Interviewer: What surface does this minibinder cover?

Designer: A patch made mostly of loops and strands on the UPF0146 protein Metfor_2306, from Methanomicrobiales, where hydrophobic side chains lie among charged ones.

Interviewer: The target's sequence is: MGSYKHVEKCVGDYIAAHYTSPVEVGVGNNPGAAGIIHAAGVPVRCTDIRERIVPEGVVFHIDDVFEPDLSFYRDADVVYAIRPAIEMLPPLIALAENLGCDLLVYHLGFETYGSGGEKIDCGVLLHRYVRCSESVKER

The binder starts as: QNISSMSLEELKKRIEELKAGAKDYKDFAEALEKFIEEVAAKTNYTVAQLQEALEEFLRKLRQ

Predicted starting complex, target first:
Amino acid sequence: MGSYKHVEKCVGDYIAAHYTSPVEVGVGNNPGAAGIIHAAGVPVRCTDIRERIVPEGVVFHIDDVFEPDLSFYRDADVVYAIRPAIEMLPPLIALAENLGCDLLVYHLGFETYGSGGEKIDCGVLLHRYVRCSESVKER
Amino acid sequence: QNISSMSLEELKKRIEELKAGAKDYKDFAEALEKFIEEVAAKTNYTVAQLQEALEEFLRKLRQ
């Protein structure tokens, strides 16, 4: 870990500090951020269209974001994706809107979707494409 | 705005070289990510600051 700005560390640290029930979509072979979130004591769930290996204690479920099983995402306060294919952005937005939670994305190659949403500097650039009004409602 | 040890124009030139040497877009994107992390480690800029400064250049380069 020579570099300060490793994507998985920055994203994982940010999510662990700001959320209580995160779900990673499209975890692939890279559960690094989920591992960091879990190590910080935050229960994290991961999904992918294929069976994947995740750290012990991290919940994994096969799910297709284009046809999601919403019951798996119950009580999520953020959905996040690291380097998703750009085609996944519309269904990710729909998922987060249906769940009433935030959507955070780190893009491969610094691509953006649409206007790029709200930009968050957590050491790397995260894009919030859905902002949950749930925190305001909890007042 | 004066020239520092690592100017924005020098960064753009190096990124163009990375693109020219890459076999495809995924290879380029991975090399770019590593390069920007290295620059951030050697400067007072974060990866996010570099990403924002290069956003327009990168959009045009991808076209």

How do they meet?

Designer: Binder helix 2 lies against the target's Arg83, Tyr106 and Leu108, and helix 3 against its Lys119, Val124 and Leu125. Both reach the target's Phe110. Every structure and effect here is computed, not measured, with outcomes resting on how a predicted interface scores.

Interviewer: The first round changes binder Ala48 to Arg, Glu55 to Gln and Leu58 to Ser, all in helix 3. What happens?

Designer: On the target, Ala48 touches Asp121, Val124 and Leu125, Glu55 pairs with Lys119, and Leu58 meets Phe110. The variant comes out far behind in the prediction, with no reliable placement. Losing a salt bridge and a hydrophobic contact together may be responsible.

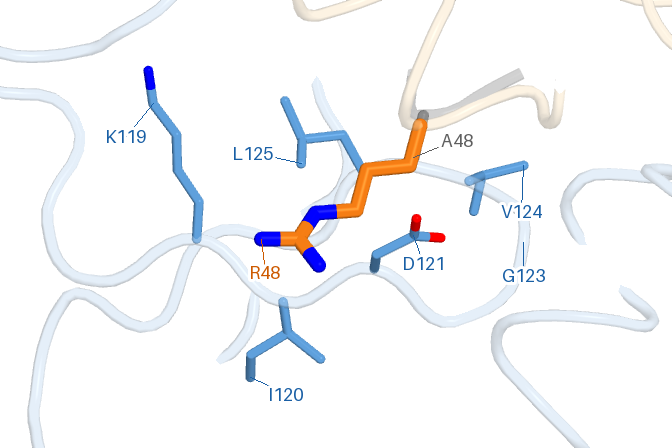
Ala48 to Arg, overlaid near target Asp121, Val124 and Leu125, with the old side chain gray, the new orange and the target blue. Only one of the repeated predictions is pictured each time, with dashes for its possible hydrogen bonds; the text goes by what most predictions agree on, which may be fewer bonds.

Interviewer: What about Tyr25 to Arg and Ala29 to Val in helix 2, with Val47 to Lys in helix 3?

Designer: The originals contact target Glu111, Leu108 and Val124, respectively. This set is far inferior by the score, and its pose is uncertain. A charge beside nonpolar Val124 is one possible cause.

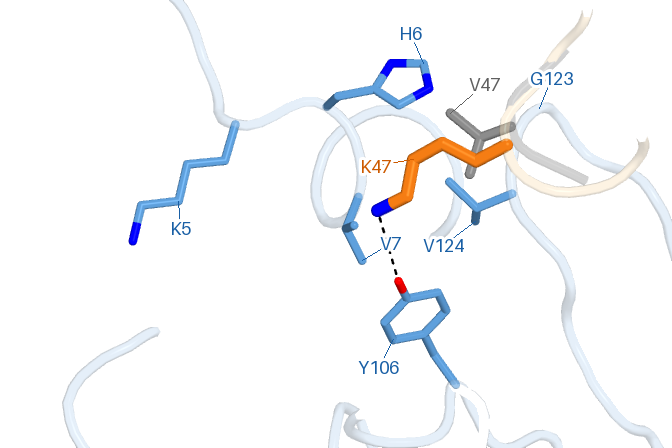
Val47 to Lys, near target His6 and Val124.

Interviewer: And Leu58 to Tyr alone?

Designer: Leu58 rests against target Phe110. The edit is predicted to stabilize the complex and is kept. Tyrosine holds that contact, perhaps benefiting from one ring meeting another. Binder Leu54 also reaches Phe110 and Gln51 hydrogen-bonds to target Tyr106, although Glu55 loses its salt bridge.

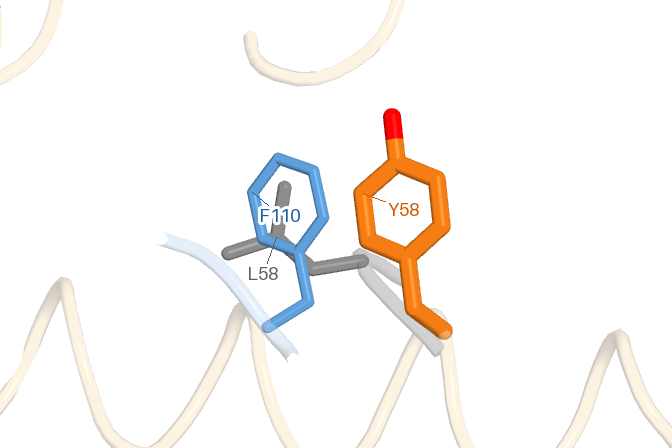
Leu58 to Tyr, beside target Phe110.

Interviewer: How does Val47 to Pro fare?

Designer: Val47 sits against target Val124. Proline comes out behind in the prediction. It only grazes target His6 and Gly123, so lost hydrophobic packing is the likely cost.

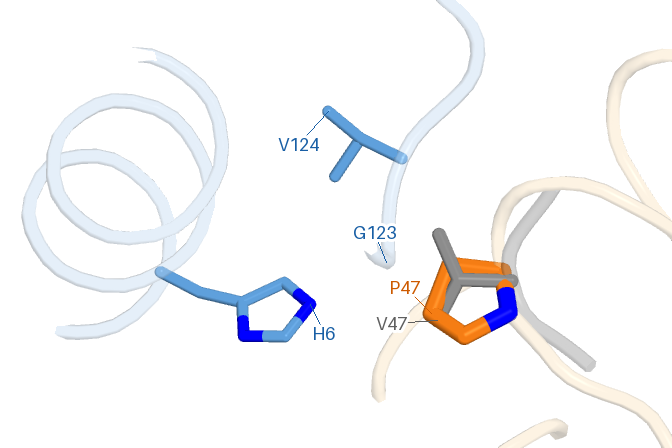
Val47 to Pro, near target His6, Gly123 and Val124.

Interviewer: Next are Glu37 to Leu in helix 2, and Gln51 to Trp and Glu55 to His in helix 3.

Designer: On the target, Glu37 touches His6, Gln51 hydrogen-bonds to Tyr106 and the Leu125 backbone, and Glu55 meets Phe110, Thr112 and His127. The trio is superior by the score and becomes the best design so far. In a shifted pose, Trp51 lies among target Phe110, Lys119, Leu125 and His127 and hydrogen-bonds to Thr112. Leu37 meets target Ser3, while His55 just brushes Phe110. The broad tryptophan ring plausibly helps, but its effect is not isolated.

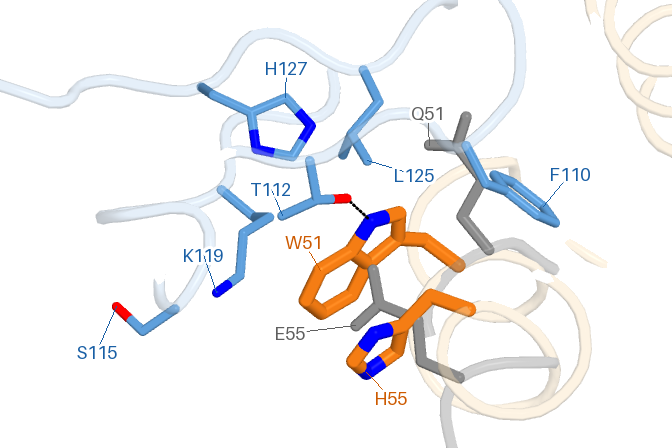
Gln51 to Trp and Glu55 to His, overlaid near target Phe110, Thr112 and His127.

Interviewer: What of Leu11 to Met, Leu32 to Val and Val47 to Pro, one in each helix?

Designer: Leu11 has no lasting target contact, Leu32 touches target Gly109 and Phe110, and Val47 now covers Asp121, Val124 and Leu125. The combination comes out ahead in the prediction and carries forward. Met11 stays off the interface and Val32 retains Phe110. This time proline preserves the valine's contacts, suggesting that the shifted pose accommodates it.

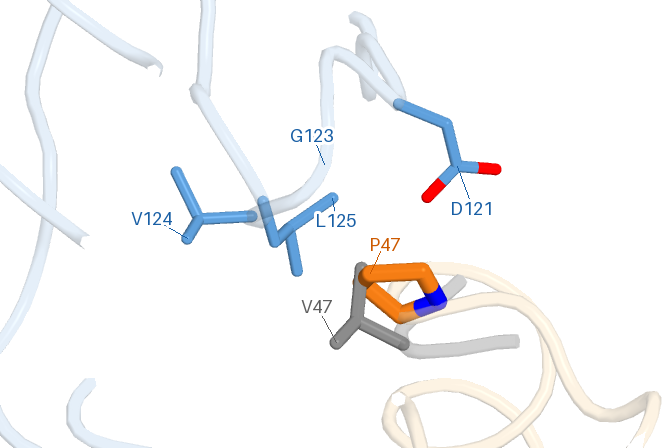
Val47 to Pro, near target Asp121, Val124 and Leu125.

Interviewer: Then Glu33 to Leu, Thr46 to Gln and Tyr58 to Phe?

Designer: Glu33, in helix 2, forms a salt bridge with target Arg83 and a hydrogen bond to Tyr106. Thr46, in a loop, bonds to target Asp121, and Tyr58 meets Phe110. These edits are predicted to destabilize the complex greatly. No dependable pose emerges, possibly because those polar links are disrupted.

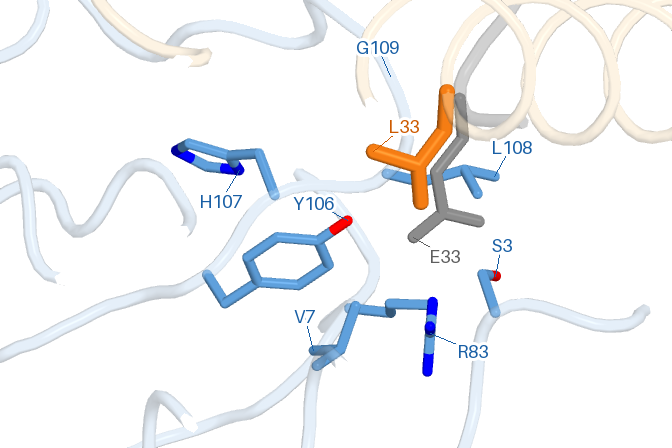
Glu33 to Leu, overlaid near target Arg83 and Tyr106.

Interviewer: How about Pro47 to Val, Ala48 to Leu and Trp51 to Phe?

Designer: Pro47 covers the target's Val124 patch, Ala48's backbone bonds to Asp121, and Trp51 lies between Phe110 and Leu125. The prediction is about level, so none is kept. Leu48 adds packing against target Lys119 and Leu125, while Phe51 keeps the tryptophan's neighbors but loses the Thr112 hydrogen bond. Gains and losses may cancel.

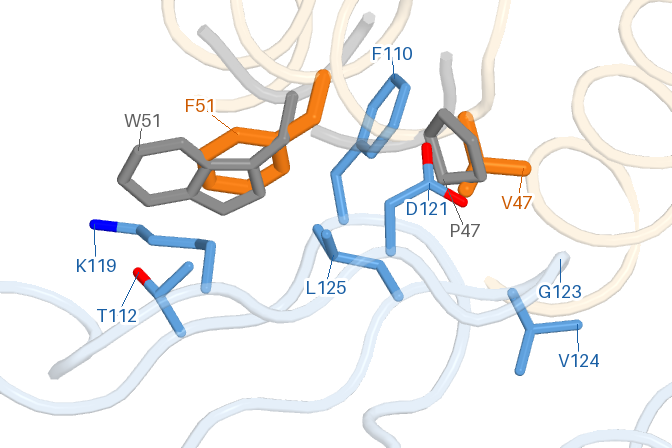
Trp51 to Phe and Pro47 to Val, near target Phe110, Val124 and Leu125.

Interviewer: And Leu37 to Ile with Leu50 to Phe?

Designer: Leu37 touches target Ser3 and Val7, and Leu50, in helix 3, skims Phe110. The pair is inferior by the score. Phe50 engages Phe110 more fully, but Ile37 loses Val7, perhaps because its different branching fits less well.

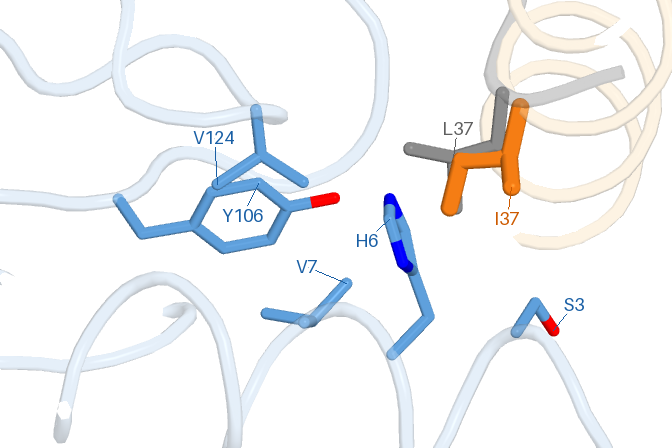
Leu37 to Ile, near target Ser3 and Val7.

Interviewer: What follows from Ile36 to Phe, Ala48 to Lys and Tyr58 to Phe?

Designer: Ile36, in helix 2, and Tyr58 both contact target Phe110, and Ala48 bonds to Asp121. The variant falls far behind in the prediction. The binder sits differently, with Phe36 off the target, Lys48 on Phe110 and Phe58 on target Leu108. The added bulk may not fit the earlier arrangement.

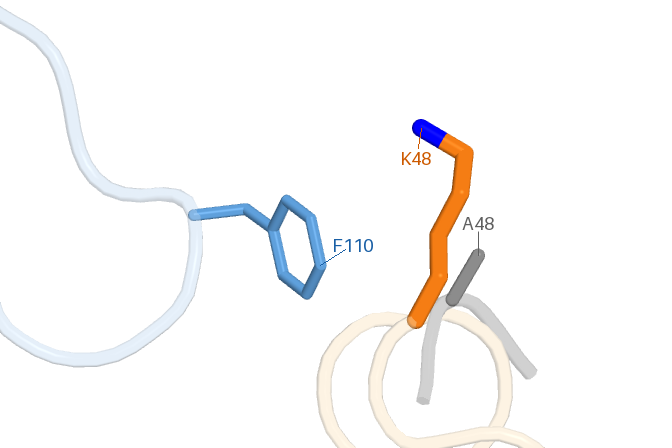
Ala48 to Lys, overlaid near target Phe110.

Interviewer: Take Ala29 to His with Glu33 to Trp.

Designer: Ala29 touches target Leu108, and Glu33 links Arg83 and Tyr106. By the score the result is far inferior, and it cannot be placed with confidence. The rings probably crowd this spot, and tryptophan cannot form the salt bridge.

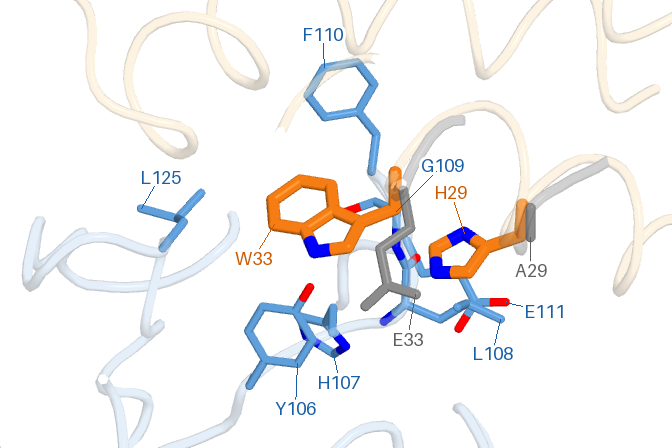
Glu33 to Trp and Ala29 to His, overlaid near target Tyr106 and Leu108.

Interviewer: What about Ile36 to Ser and Ala48 to Leu?

Designer: Ile36 lies against target Gly109 and Phe110, while Ala48 offers only its backbone bond to Asp121. Together the edits are predicted to stabilize the complex, giving the best design so far. Ser36 still touches Phe110, and Leu48 reaches target Lys119 and Leu125. That hydrophobic cover may help, though the same leucine appeared in an earlier tie and cannot take sole credit.

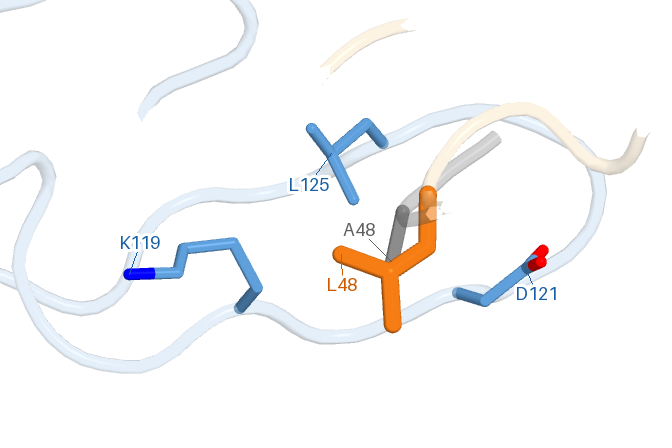
Ala48 to Leu, near target Lys119, Asp121 and Leu125.

Interviewer: Now Leu48 to Glu, Leu54 to Val and Tyr58 to Phe, along helix 3?

Designer: Leu48 covers target Lys119 and Leu125, Leu54 meets Phe110, and Tyr58 touches Phe110 and Glu111. This round ends far behind in the prediction, without a trustworthy pose. Thinner hydrophobic packing is a plausible reason.

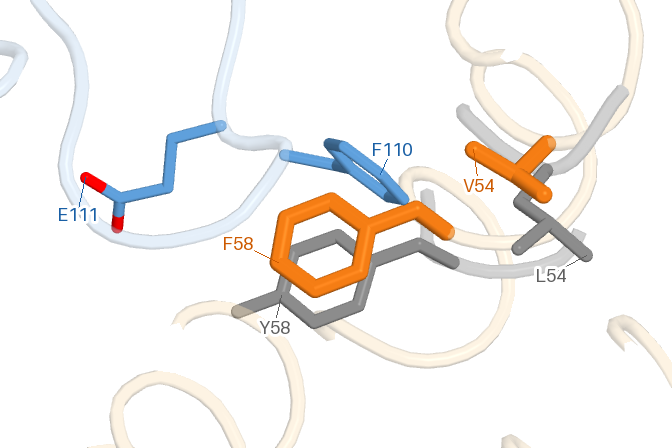
Tyr58 to Phe and Leu54 to Val, near target Phe110 and Glu111.

Interviewer: And Trp51 to Tyr by itself?

Designer: Trp51 bonds to target Thr112 and lies against Lys119, Leu125 and His127. The two are about equal by the score, and tryptophan stays. Tyrosine reproduces those contacts and touches Phe110, so either ring seems to serve.

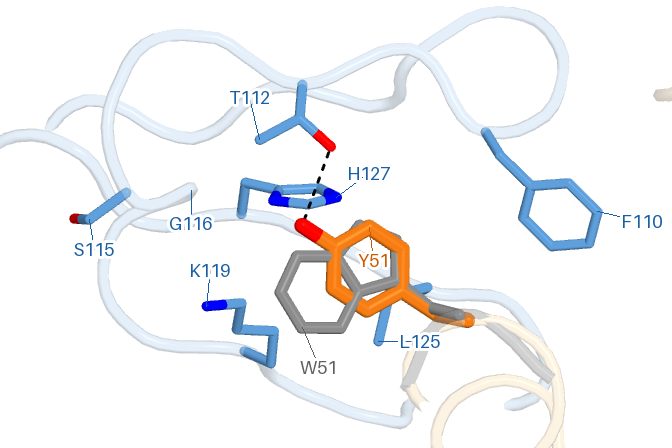
Trp51 to Tyr, near target Thr112, Lys119 and His127.

Interviewer: How do Glu33 to Asp and Leu48 to Pro do?

Designer: Glu33 links target Arg83 and Tyr106, and Leu48 covers Lys119 and Leu125. The pair is predicted to destabilize the complex severely. Asp33 keeps both polar links, but the pose shifts and Pro48 has no lasting contact. The shorter acid may pull the binder out of place, and proline may disturb its helix.

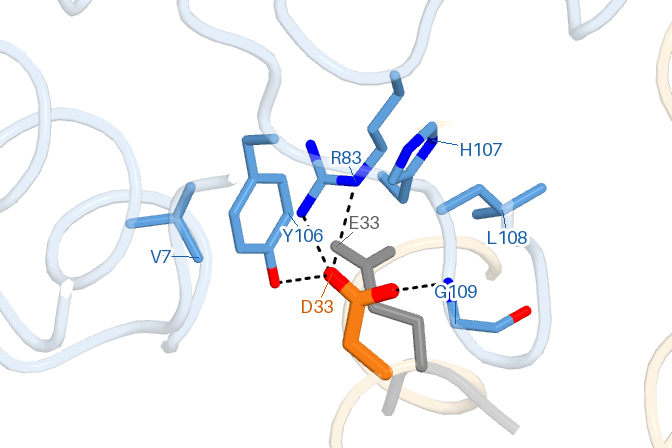
Glu33 to Asp, near target Arg83, Tyr106 and Gly109.

Interviewer: What of Ala29 to Met with Glu33 to Leu?

Designer: Both originals touch target Leu108, and Glu33 has its polar links. The variant is far inferior by the score. Met29 reaches target Glu111, which binder Tyr25 no longer contacts. Leu33 still lies against Arg83 and Tyr106, suggesting that packing cannot replace the bonds to them.

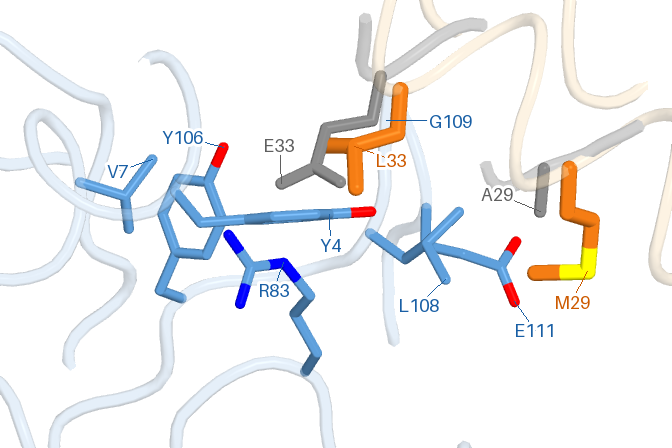
Glu33 to Leu and Ala29 to Met, near target Arg83, Leu108 and Glu111.

Interviewer: And Glu33 to Gln alone?

Designer: Glu33 pairs its charge with target Arg83 and bonds to Tyr106. Glutamine comes out behind in the prediction. Similar in size but neutral, it keeps the Tyr106 bond and loses Arg83, which points to the salt bridge as a contributor.

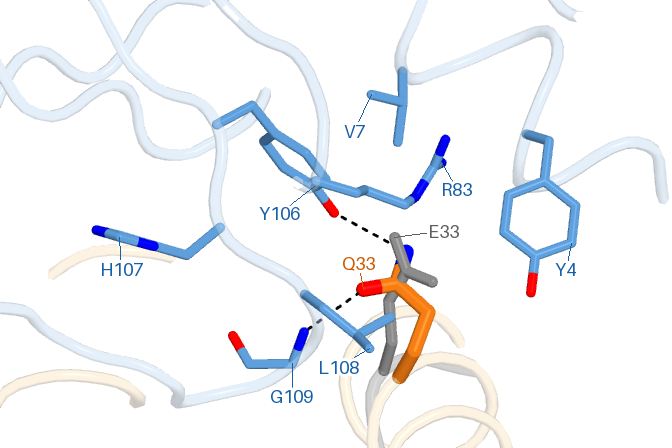
Glu33 to Gln, near target Arg83 and Tyr106.

Interviewer: Which design is best overall?

Designer: The one carrying Leu11 to Met, Leu32 to Val, Ile36 to Ser, Glu37 to Leu, Val47 to Pro, Ala48 to Leu, Gln51 to Trp, Glu55 to His and Leu58 to Tyr. It is far superior to the start by the score, with a confidently predicted interface. Its sequence is: QNISSMSLEEMKKRIEELKAGAKDYKDFAEAVEKFSLEVAAKTNYTPLQLWEALHEFYRKLRQ

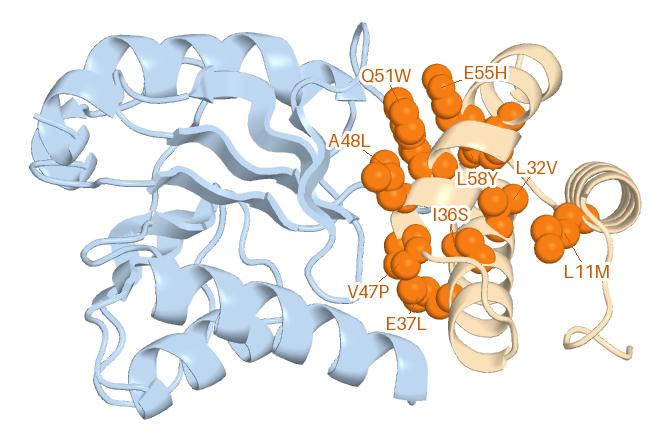
The final complex, with the target pale blue, the binder pale orange and side chains that differ from the start as orange spheres.

Interviewer: So what does this target want from a binder?

Designer: The predictions favor glutamate at binder position 33, facing target Arg83 and Tyr106. They favor surrounding target Phe110 with mostly nonpolar side chains, here binder Val32, Leu50, Leu54 and Tyr58, with tyrosine preferred over leucine at 58. Position 51 suits an aromatic ring, tryptophan or tyrosine alike. Binder Pro47 and Leu48 cover the patch around target Leu125, though proline's fit seems to depend on the pose, and binder Leu37 covers target Ser3 and Val7.

They argue against removing the charge at binder position 33. Less certainly, since these edits came in groups, they also disfavor larger residues at 29, a ring at 36, charges at 47 or 48, and proline at 48.